# A nanobody on the helix, strand and loop of a response regulator

The surface this nanobody covers belongs to a response regulator from Hyphomicrobiales. It runs along a helix, where exposed hydrophobic side chains give way to small residues, then crosses a strand and its following loop to reach a second helix. All structures and binding outcomes here are computed, not measured.

Target sequence: MNVRVLIVEDEFLIGLEISGQLADAGYAVVGPAPSVADALKLVSSPGCDMALLDVNLGSESSAPVAAALKARAIPFVVLSGYRERSLAGDFNGAEILGKPFRSADLLVACKRCIEGTADPR

Starting nanobody: QVQLVESGGGLVQAGGSLRLSCAASGSISSLAIRGWYRQAPGKQRELVAAINGKGETKYADSVKGRFTLSRDNAKNTVYLQMNSLKPEDTAVYYCNVLWVGFYWGQGTQVTVSS

Here is the predicted structure of the unmutated complex.
């Protein structure tokens, strides 16, 4: 029973690196989806248990993906550049992982994200 | 439900060439990343080459200029042309597809003798 992690990221190398790190840690990878449209398709089918969501996907914001995830009660971690201020709107309440991040920090964020939903105590 | 069939591995002398093929059976999203990884004994699996749905490619630094990844969408196949092979390229080579999960081939052995 592998936790399914949707990766929403438009940069090829970053998406590929995250995918490998998650798979090595035993997560089931969904994506990487490089656009809002592609991510929304994956949120619908096959779905995911959590997501890693880059704030910007080239020229578009990933806010619509955040909204879709919230509507389905799917938790997510926001991947944000060092220049990002406090995020608001559809990103509100999500843990923020600053780019660049180490693989260890990524895995801690994923574990923290899932523990909030997968093990209700 | 994707199955990957690899071919083209074998034994070759240093400086030689091999061409690996990875045919996919079943439906693959046009957005899927296709590629090749390799694993030498006692080492971690490493990326060799990958191509995304837009045709962007990534190569490991150790193979740049020697290896070329290509695809034939009509045959649902990716190829890895390996030129100027070195003994350090000796490994089991795995093709993969990444979209909803990592799908892996069974691996094909490449052995480069000095």
């Amino acid at each position: 029973m592998n936790v399914r992690v949707l990766i929403v990221e438009d940069e090829f190398l970053i998406g590929l690196e995250i995918s490998g790190q998650l798979a090595d840690a035993g997560y089931a990878v969904v994506g990487p989806a490089p656009s809002v449209a592609d991510a929304l398709k994956l949120v619908s089918s096959p779905g995911c248990d959590m997501a890693l969501l880059d704030v910007n996907l080239g020229s578009e914001s990933s806010a619509p993906v955040a909204a879709a995830l919230k509507a389905r009660a799917i938790p997510f971690v926001v991947l944000s550049g060092y220049r990002e201020r406090s995020l608001a709107g559809d990103f509100n309440g999500a843990e923020i992982l600053g780019k660049p991040f180490r693989s260890a920090d990524l895995l801690v964020a994923c574990k923290r994200c899932i523990e909030g939903t997968a093990d209700p105590r | 439900q994707v199955q990957l069939v690899e071919s083209g591995g074998g034994l070759v002398q240093a400086g030689g060439s091999l061409r690996l093929s990875c045919a996919a059976s079943g439906s693959i999203s046009s957005l899927a990343i296709r590629g090749w990884y390799r694993q030498a004994p006692g080492k971690q699996r490493e990326l060799v080459a990958a191509i995304n749905g837009k045709g962007e490619t990534k190569y490991a630094d150790s193979v740049k200029g020697r290896f070329t990844l290509s695809r034939d969408n009509a045959k649902n196949t990716v190829y890895l042309q390996m030129n100027s092979l070195k003994p350090e390229d000796t490994a089991v080579y795995y093709c993969n597809v990444l979209w909803v999960g990592f799908y892996w081939g069974q691996g094909t052995q490449v052995t480069v003798s000095s």

Numbering is sequential along each chain and follows no antibody scheme. Each trial changes the best binder so far, called the reference, and is judged against it.

## Trial 1: W99Q

W99, in the binder's CDR3, lies against target G31 and L42 and shares a backbone hydrogen bond with G31. With W99Q introduced, predicted affinity falls sharply. Glutamine keeps the bond but loses the packing, which suggests that the broad indole surface matters here.

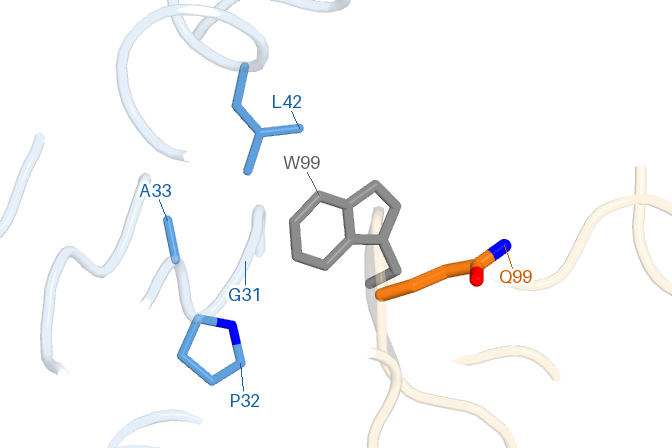
W99Q near target G31, P32, A33 and L42, with the old side chain gray, the new one orange and target residues blue. In every panel, a dashed line is a polar contact in that particular model; only those that persist from model to model count as bonds in the text.

## Trial 2: T57R+K58T+G101R

In CDR2, T57 grazes target F12 and K58 rests on F12 and L13; in CDR3, G101 makes a backbone hydrogen bond to target V29. The modelled hold becomes much looser. The variant cannot be placed reliably, so contacts cannot tell us which change is responsible.

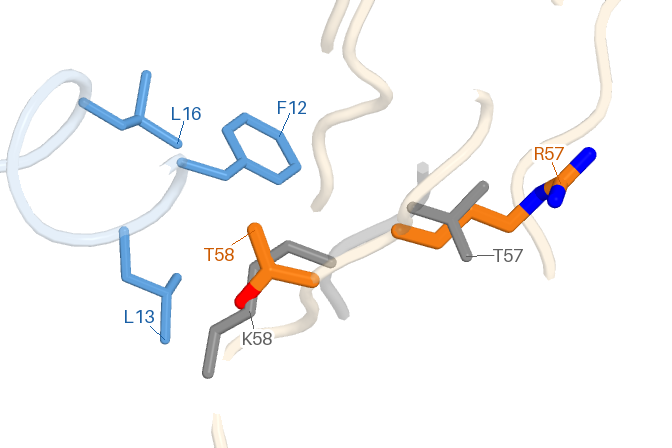
T57R+K58T near target F12, L13 and L16.

## Trial 3: L98Y

L98 of CDR3 sits against target V29 and P32. The predicted effect of L98Y on binding is negative. Tyrosine lies on target L16 and S19 instead; binder F102 loses S19, while binder A50 gains L16. The larger ring probably does not fit where leucine sat.

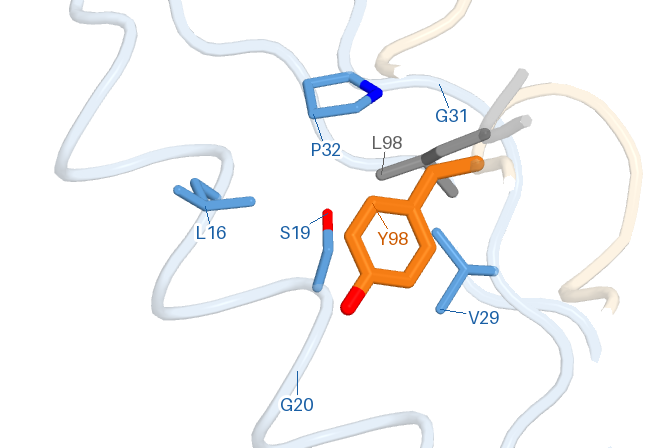
L98Y among target L16, S19, V29 and P32.

## Trial 4: V100D

V100 of CDR3 touches target P46. I'd call V100D neutral for predicted binding, and it is not kept. Aspartate still meets P46, while binder W99 gains target D38 and binder I33 loses target L16. This position does not seem to need a hydrophobic side chain.

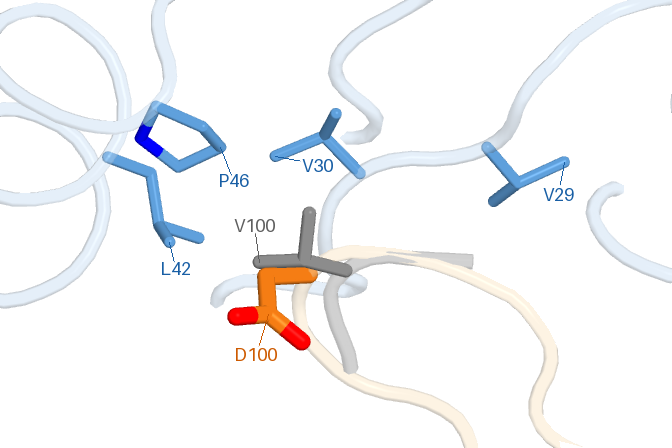
V100D near target V29, V30, L42 and P46.

## Trial 5: I51L+N52S+W99Y

In CDR2, I51 skims target F12 and N52 leans on it, while W99 covers target G31 and L42. The binder bearing these changes is predicted to underperform the reference. The new residues keep the same contacts, including the backbone bond to G31, leaving the loss unexplained.

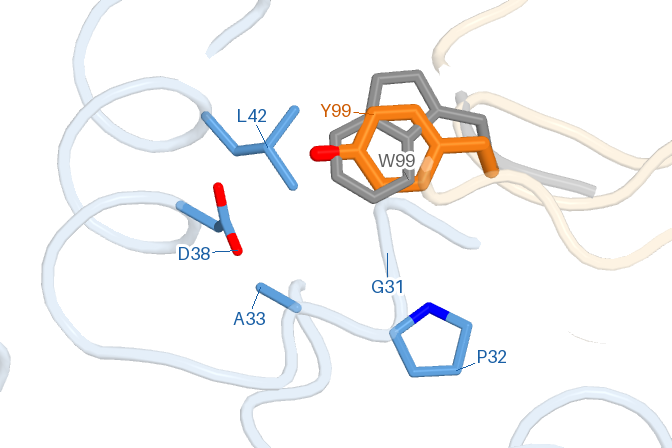
W99Y near target G31, P32, D38 and L42.

## Trial 6: A50F+E56I+L98T

A50 of CDR2 lightly touches target F12 and L16, E56 rests on F12, and L98 meets target V29 and P32. With these changes introduced, computed affinity drops steeply. No dependable arrangement emerges. Crowding at position 50 or lost packing at 98 could contribute, but neither is isolated.

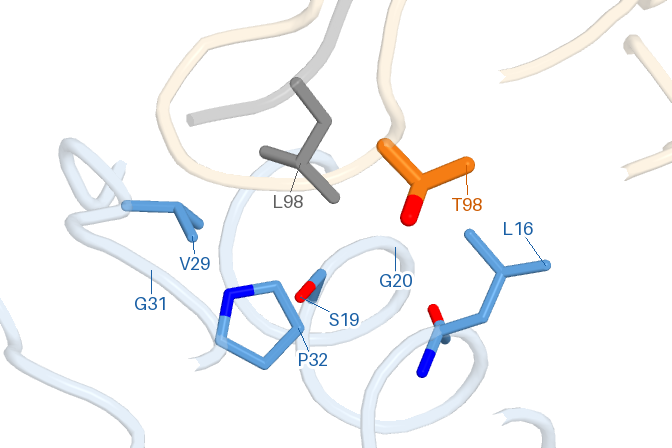
L98T, with the variant laid onto the earlier design's pose, near target L16, S19, V29 and P32.

## Trial 7: F102L

F102 of CDR3 lies over S19, G20 and A23 on the target helix and reaches V29 on the strand. With leucine there, the predicted hold is tighter, and F102L joins the reference. Leucine only brushes A23, so the contacts do not account for the gain.

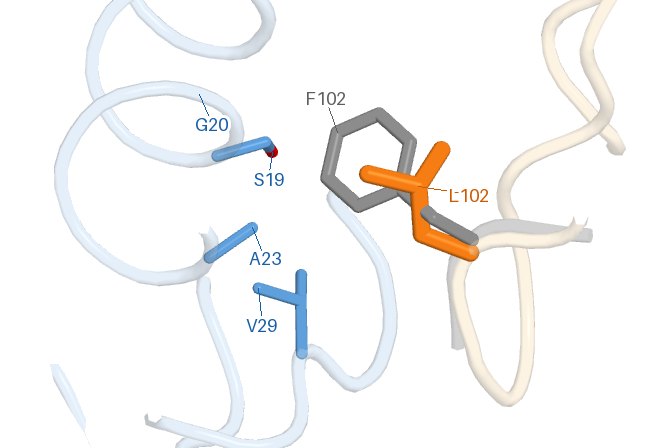
F102L near target S19, G20, A23 and V29.

## Trial 8: L98A

This change shortens the leucine that meets target V29 and P32. Its computed effect on binding is negative. Alanine only skims target L16, S19, G31 and P32. Binder L47 and L102 gain target L13 and S19 respectively, and binder E56 loses target F12. The likely cost is the space leucine leaves unfilled.

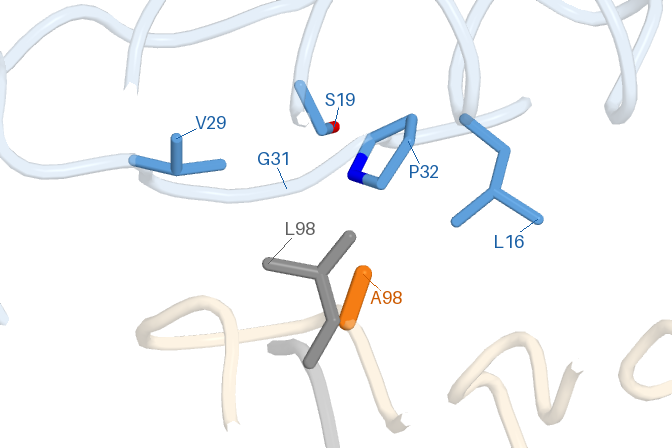
L98A among target L16, S19, V29, G31 and P32.

## Trial 9: G101N

Binder G101 pairs its backbone with that of target V29. I'd call G101N a predicted loser for binding. The hydrogen bond disappears and asparagine hardly reaches V29. Glycine probably permits a close approach or backbone conformation that a side chain hinders.

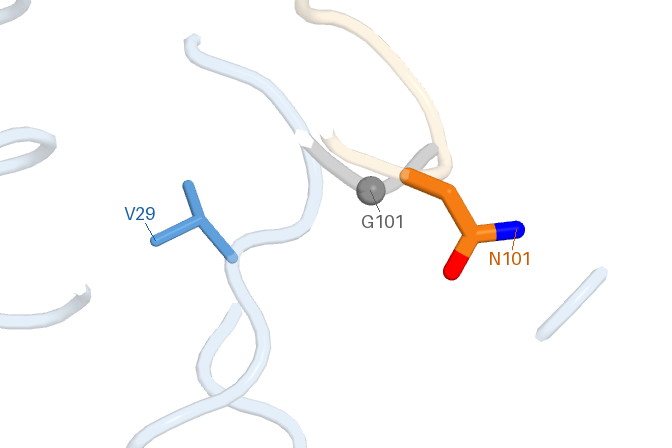
G101N beside target V29.

## Trial 10: E56V

Binder E56 lies against the ring of target F12. The binder bearing E56V underperforms the reference in the prediction. Valine makes only glancing contact, perhaps because a short, branched side chain lacks the reach of glutamate's methylenes.

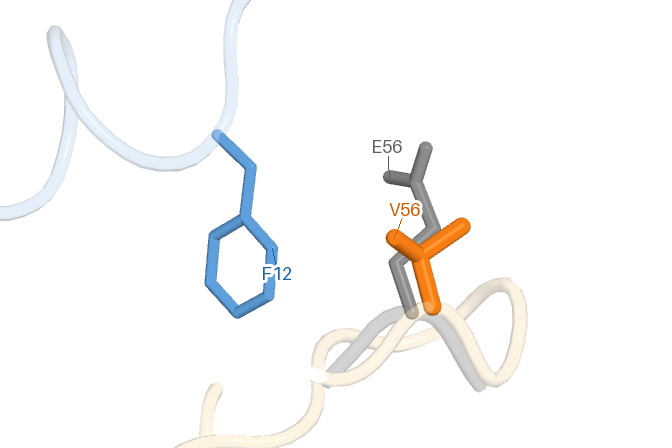
E56V beside target F12.

## Trial 11: I51F+W99Y+G101I

I51 grazes target F12, W99 bonds to target G31 while covering G31, A33 and L42, and G101 bonds to target V29. With all three replaced, expected affinity falls a long way, and the binder's placement is uncertain. Losing the glycine is a plausible cause, given trial 9, though the other changes may share the blame.

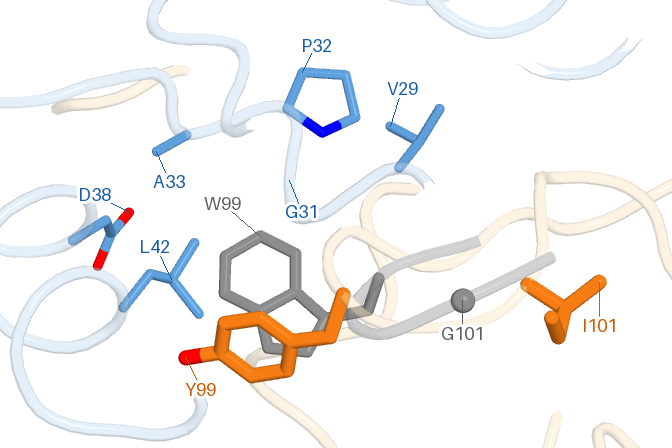
W99Y+G101I near target V29, G31, A33 and L42.

## Trial 12: L31P+I51Q+E56I

L31 of CDR1 rests on target D38; I51 skims target F12, and E56 meets it more fully. The predicted hold becomes far looser. Proline keeps D38, and glutamine and isoleucine only brush F12. The weakened contact at 56 echoes E56V, and proline may strain CDR1, but their shares cannot be separated.

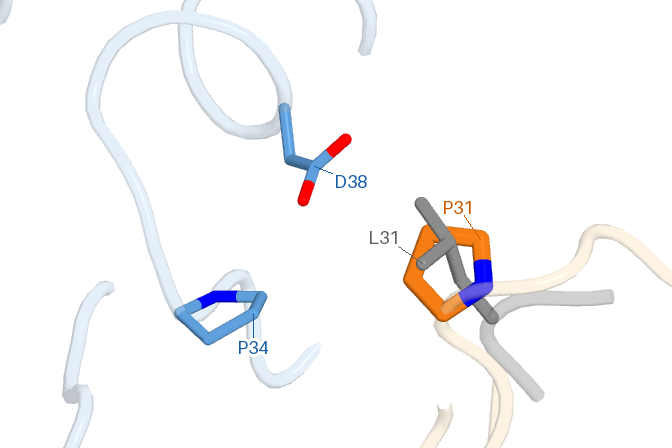
L31P near target P34 and D38.

## Trial 13: L31I

Here the leucine against target D38 changes alone, to its isomer. The modelled effect on binding is negative. Isoleucine scarcely reaches D38, which suggests that shape matters here beyond simple hydrophobicity.

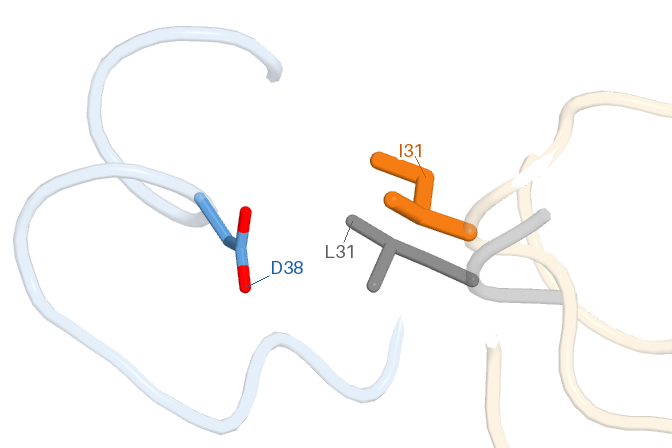
L31I beside target D38.

## Trial 14: K58Y

In this reference, binder K58 leans on target L13. On the prediction, I'd call K58Y a loser for binding. Tyrosine still meets L13, so the contacts give no clear reason; lysine's flexibility or charge may be useful.

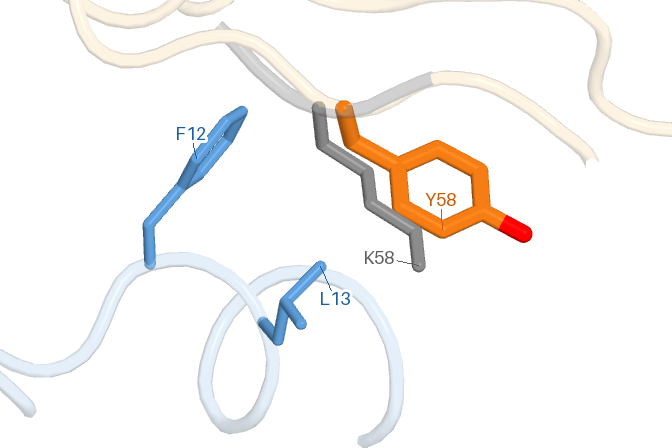
K58Y near target F12 and L13.

## Trial 15: L31V

The leucine against target D38 now becomes a smaller, branched residue. The binder bearing L31V is predicted to outperform the reference, and the change is carried forward with F102L. Valine keeps D38, binder W99 also reaches it, and binder A50 and K58 gain target L16. Since isoleucine did not help, smaller size is a likelier cause than branching, perhaps letting the binder settle closer.

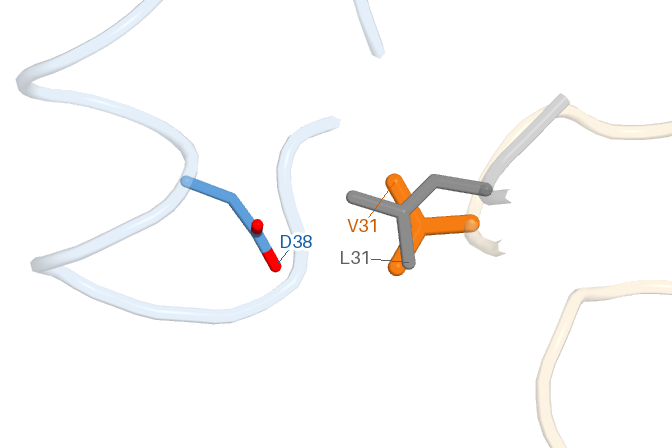
L31V beside target D38.

## Trial 16: L98A

With V31 in the binder, L98 still sits on target V29 and P32. With L98A introduced, predicted affinity falls sharply. Alanine just grazes target L16, G31 and P32, and binder I33 replaces A50 against L16. Again, nothing seems to make up for the missing leucine.

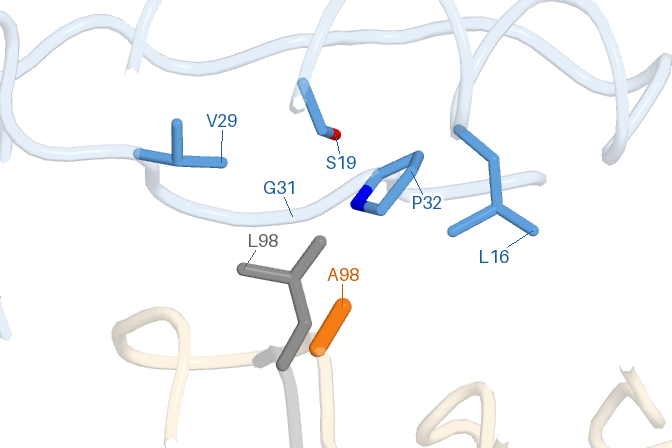
L98A near target L16, S19, V29, G31 and P32.

## Trial 17: L98A+V100N+L102F

These changes all lie in CDR3, where L98 meets target V29 and P32, V100 touches target P46, and L102 brushes target A23. The computed hold is tighter, and all three enter the reference.

A98 makes only light contact, but N100 forms a backbone-to-backbone hydrogen bond with target G31 and a further bond to that backbone. The restored F102 covers target L16, S19, G20 and A23. Binder I33 and L47 gain target L16, and binder A50 shifts from L16 to F12, while binder V31 and E56 loosen from target D38 and F12 respectively.

Alanine alone was unfavorable twice, so the changes probably cooperate: a small residue at 98 may let the loop resettle around asparagine and phenylalanine. No single change can take the credit.

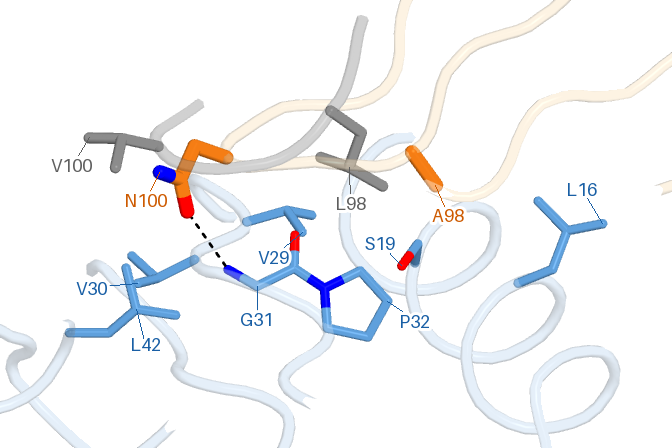
L98A+V100N among target L16, V29, V30, G31 and P32.

## Trial 18: N96L

N96 of CDR3 makes only slight contact with target L16. The predicted effect of N96L on binding is strongly negative. Leucine does sit against L16, so the added contact does not explain the result. It may disturb the base of CDR3 by removing a polar side chain.

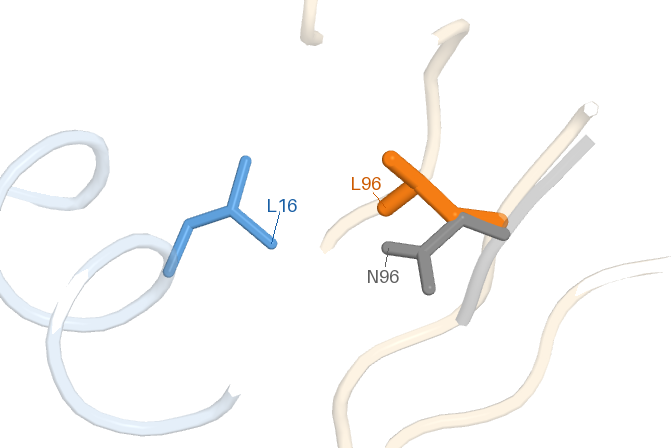
N96L beside target L16.

## Trial 19: E56H

Binder E56 now only skims target F12. I'd call E56H neutral for modelled binding, and glutamate stays. Histidine lies against F12, but this closer contact apparently brings no net benefit.

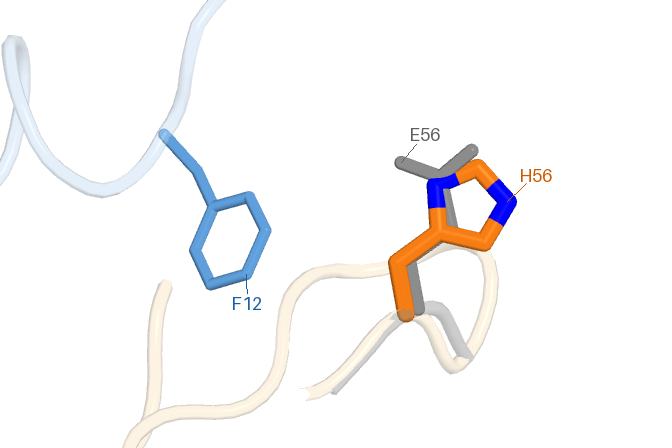
E56H beside target F12.

## The final design: L31V+L98A+V100N

The best design comes from trial 17. It is predicted to bind far better than the starting nanobody, with a confidently modelled interface. Position 102 has returned to its original phenylalanine.

Final sequence: QVQLVESGGGLVQAGGSLRLSCAASGSISSVAIRGWYRQAPGKQRELVAAINGKGETKYADSVKGRFTLSRDNAKNTVYLQMNSLKPEDTAVYYCNVAWNGFYWGQGTQVTVSS

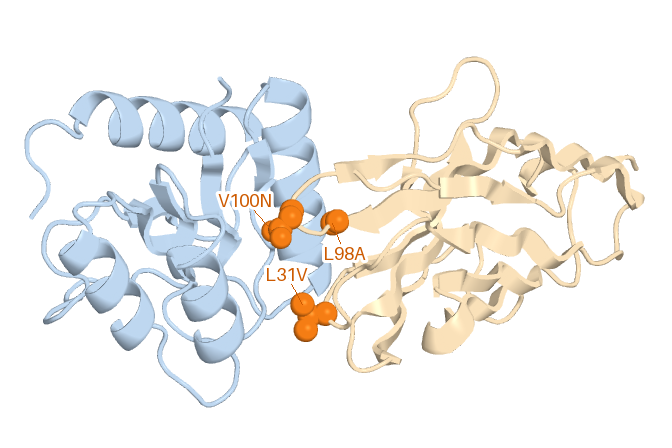
The whole final complex, with the target pale blue, the binder pale orange and the side chains that differ from the start as orange spheres.

## What this target wants from a binder

The predictions favor covering the hydrophobic end of the target helix, F12, L13 and L16. Binder I33, L47 and A50 supply nonpolar surface there, joined by N52 and K58. Farther along, the target's small S19, G20 and A23 accommodate the ring of binder F102, although leucine is preferred in the starting loop. At binder position 31, compact valine does best, ending up against target P34.

Along the target's strand and loop, the predictions favor backbone hydrogen bonds: glycine at binder 101 pairing with V29, and asparagine at binder 100 with G31. Beside them, a large aromatic at binder 99, tryptophan here, covers target G31, P32 and L42. Binder position 98 depends on its neighbors, favoring leucine in the earlier loops and alanine only in company with N100 and F102.

In the binder, the predictions argue against replacing G101, trading W99 for glutamine, shrinking 98 on its own, or placing tyrosine at 58 or 98, valine at 56, isoleucine at 31 or leucine at 96. Added contact at 56 or 96 brings no predicted gain, so the fit of each loop as a whole seems to matter more than extra packing at any one spot.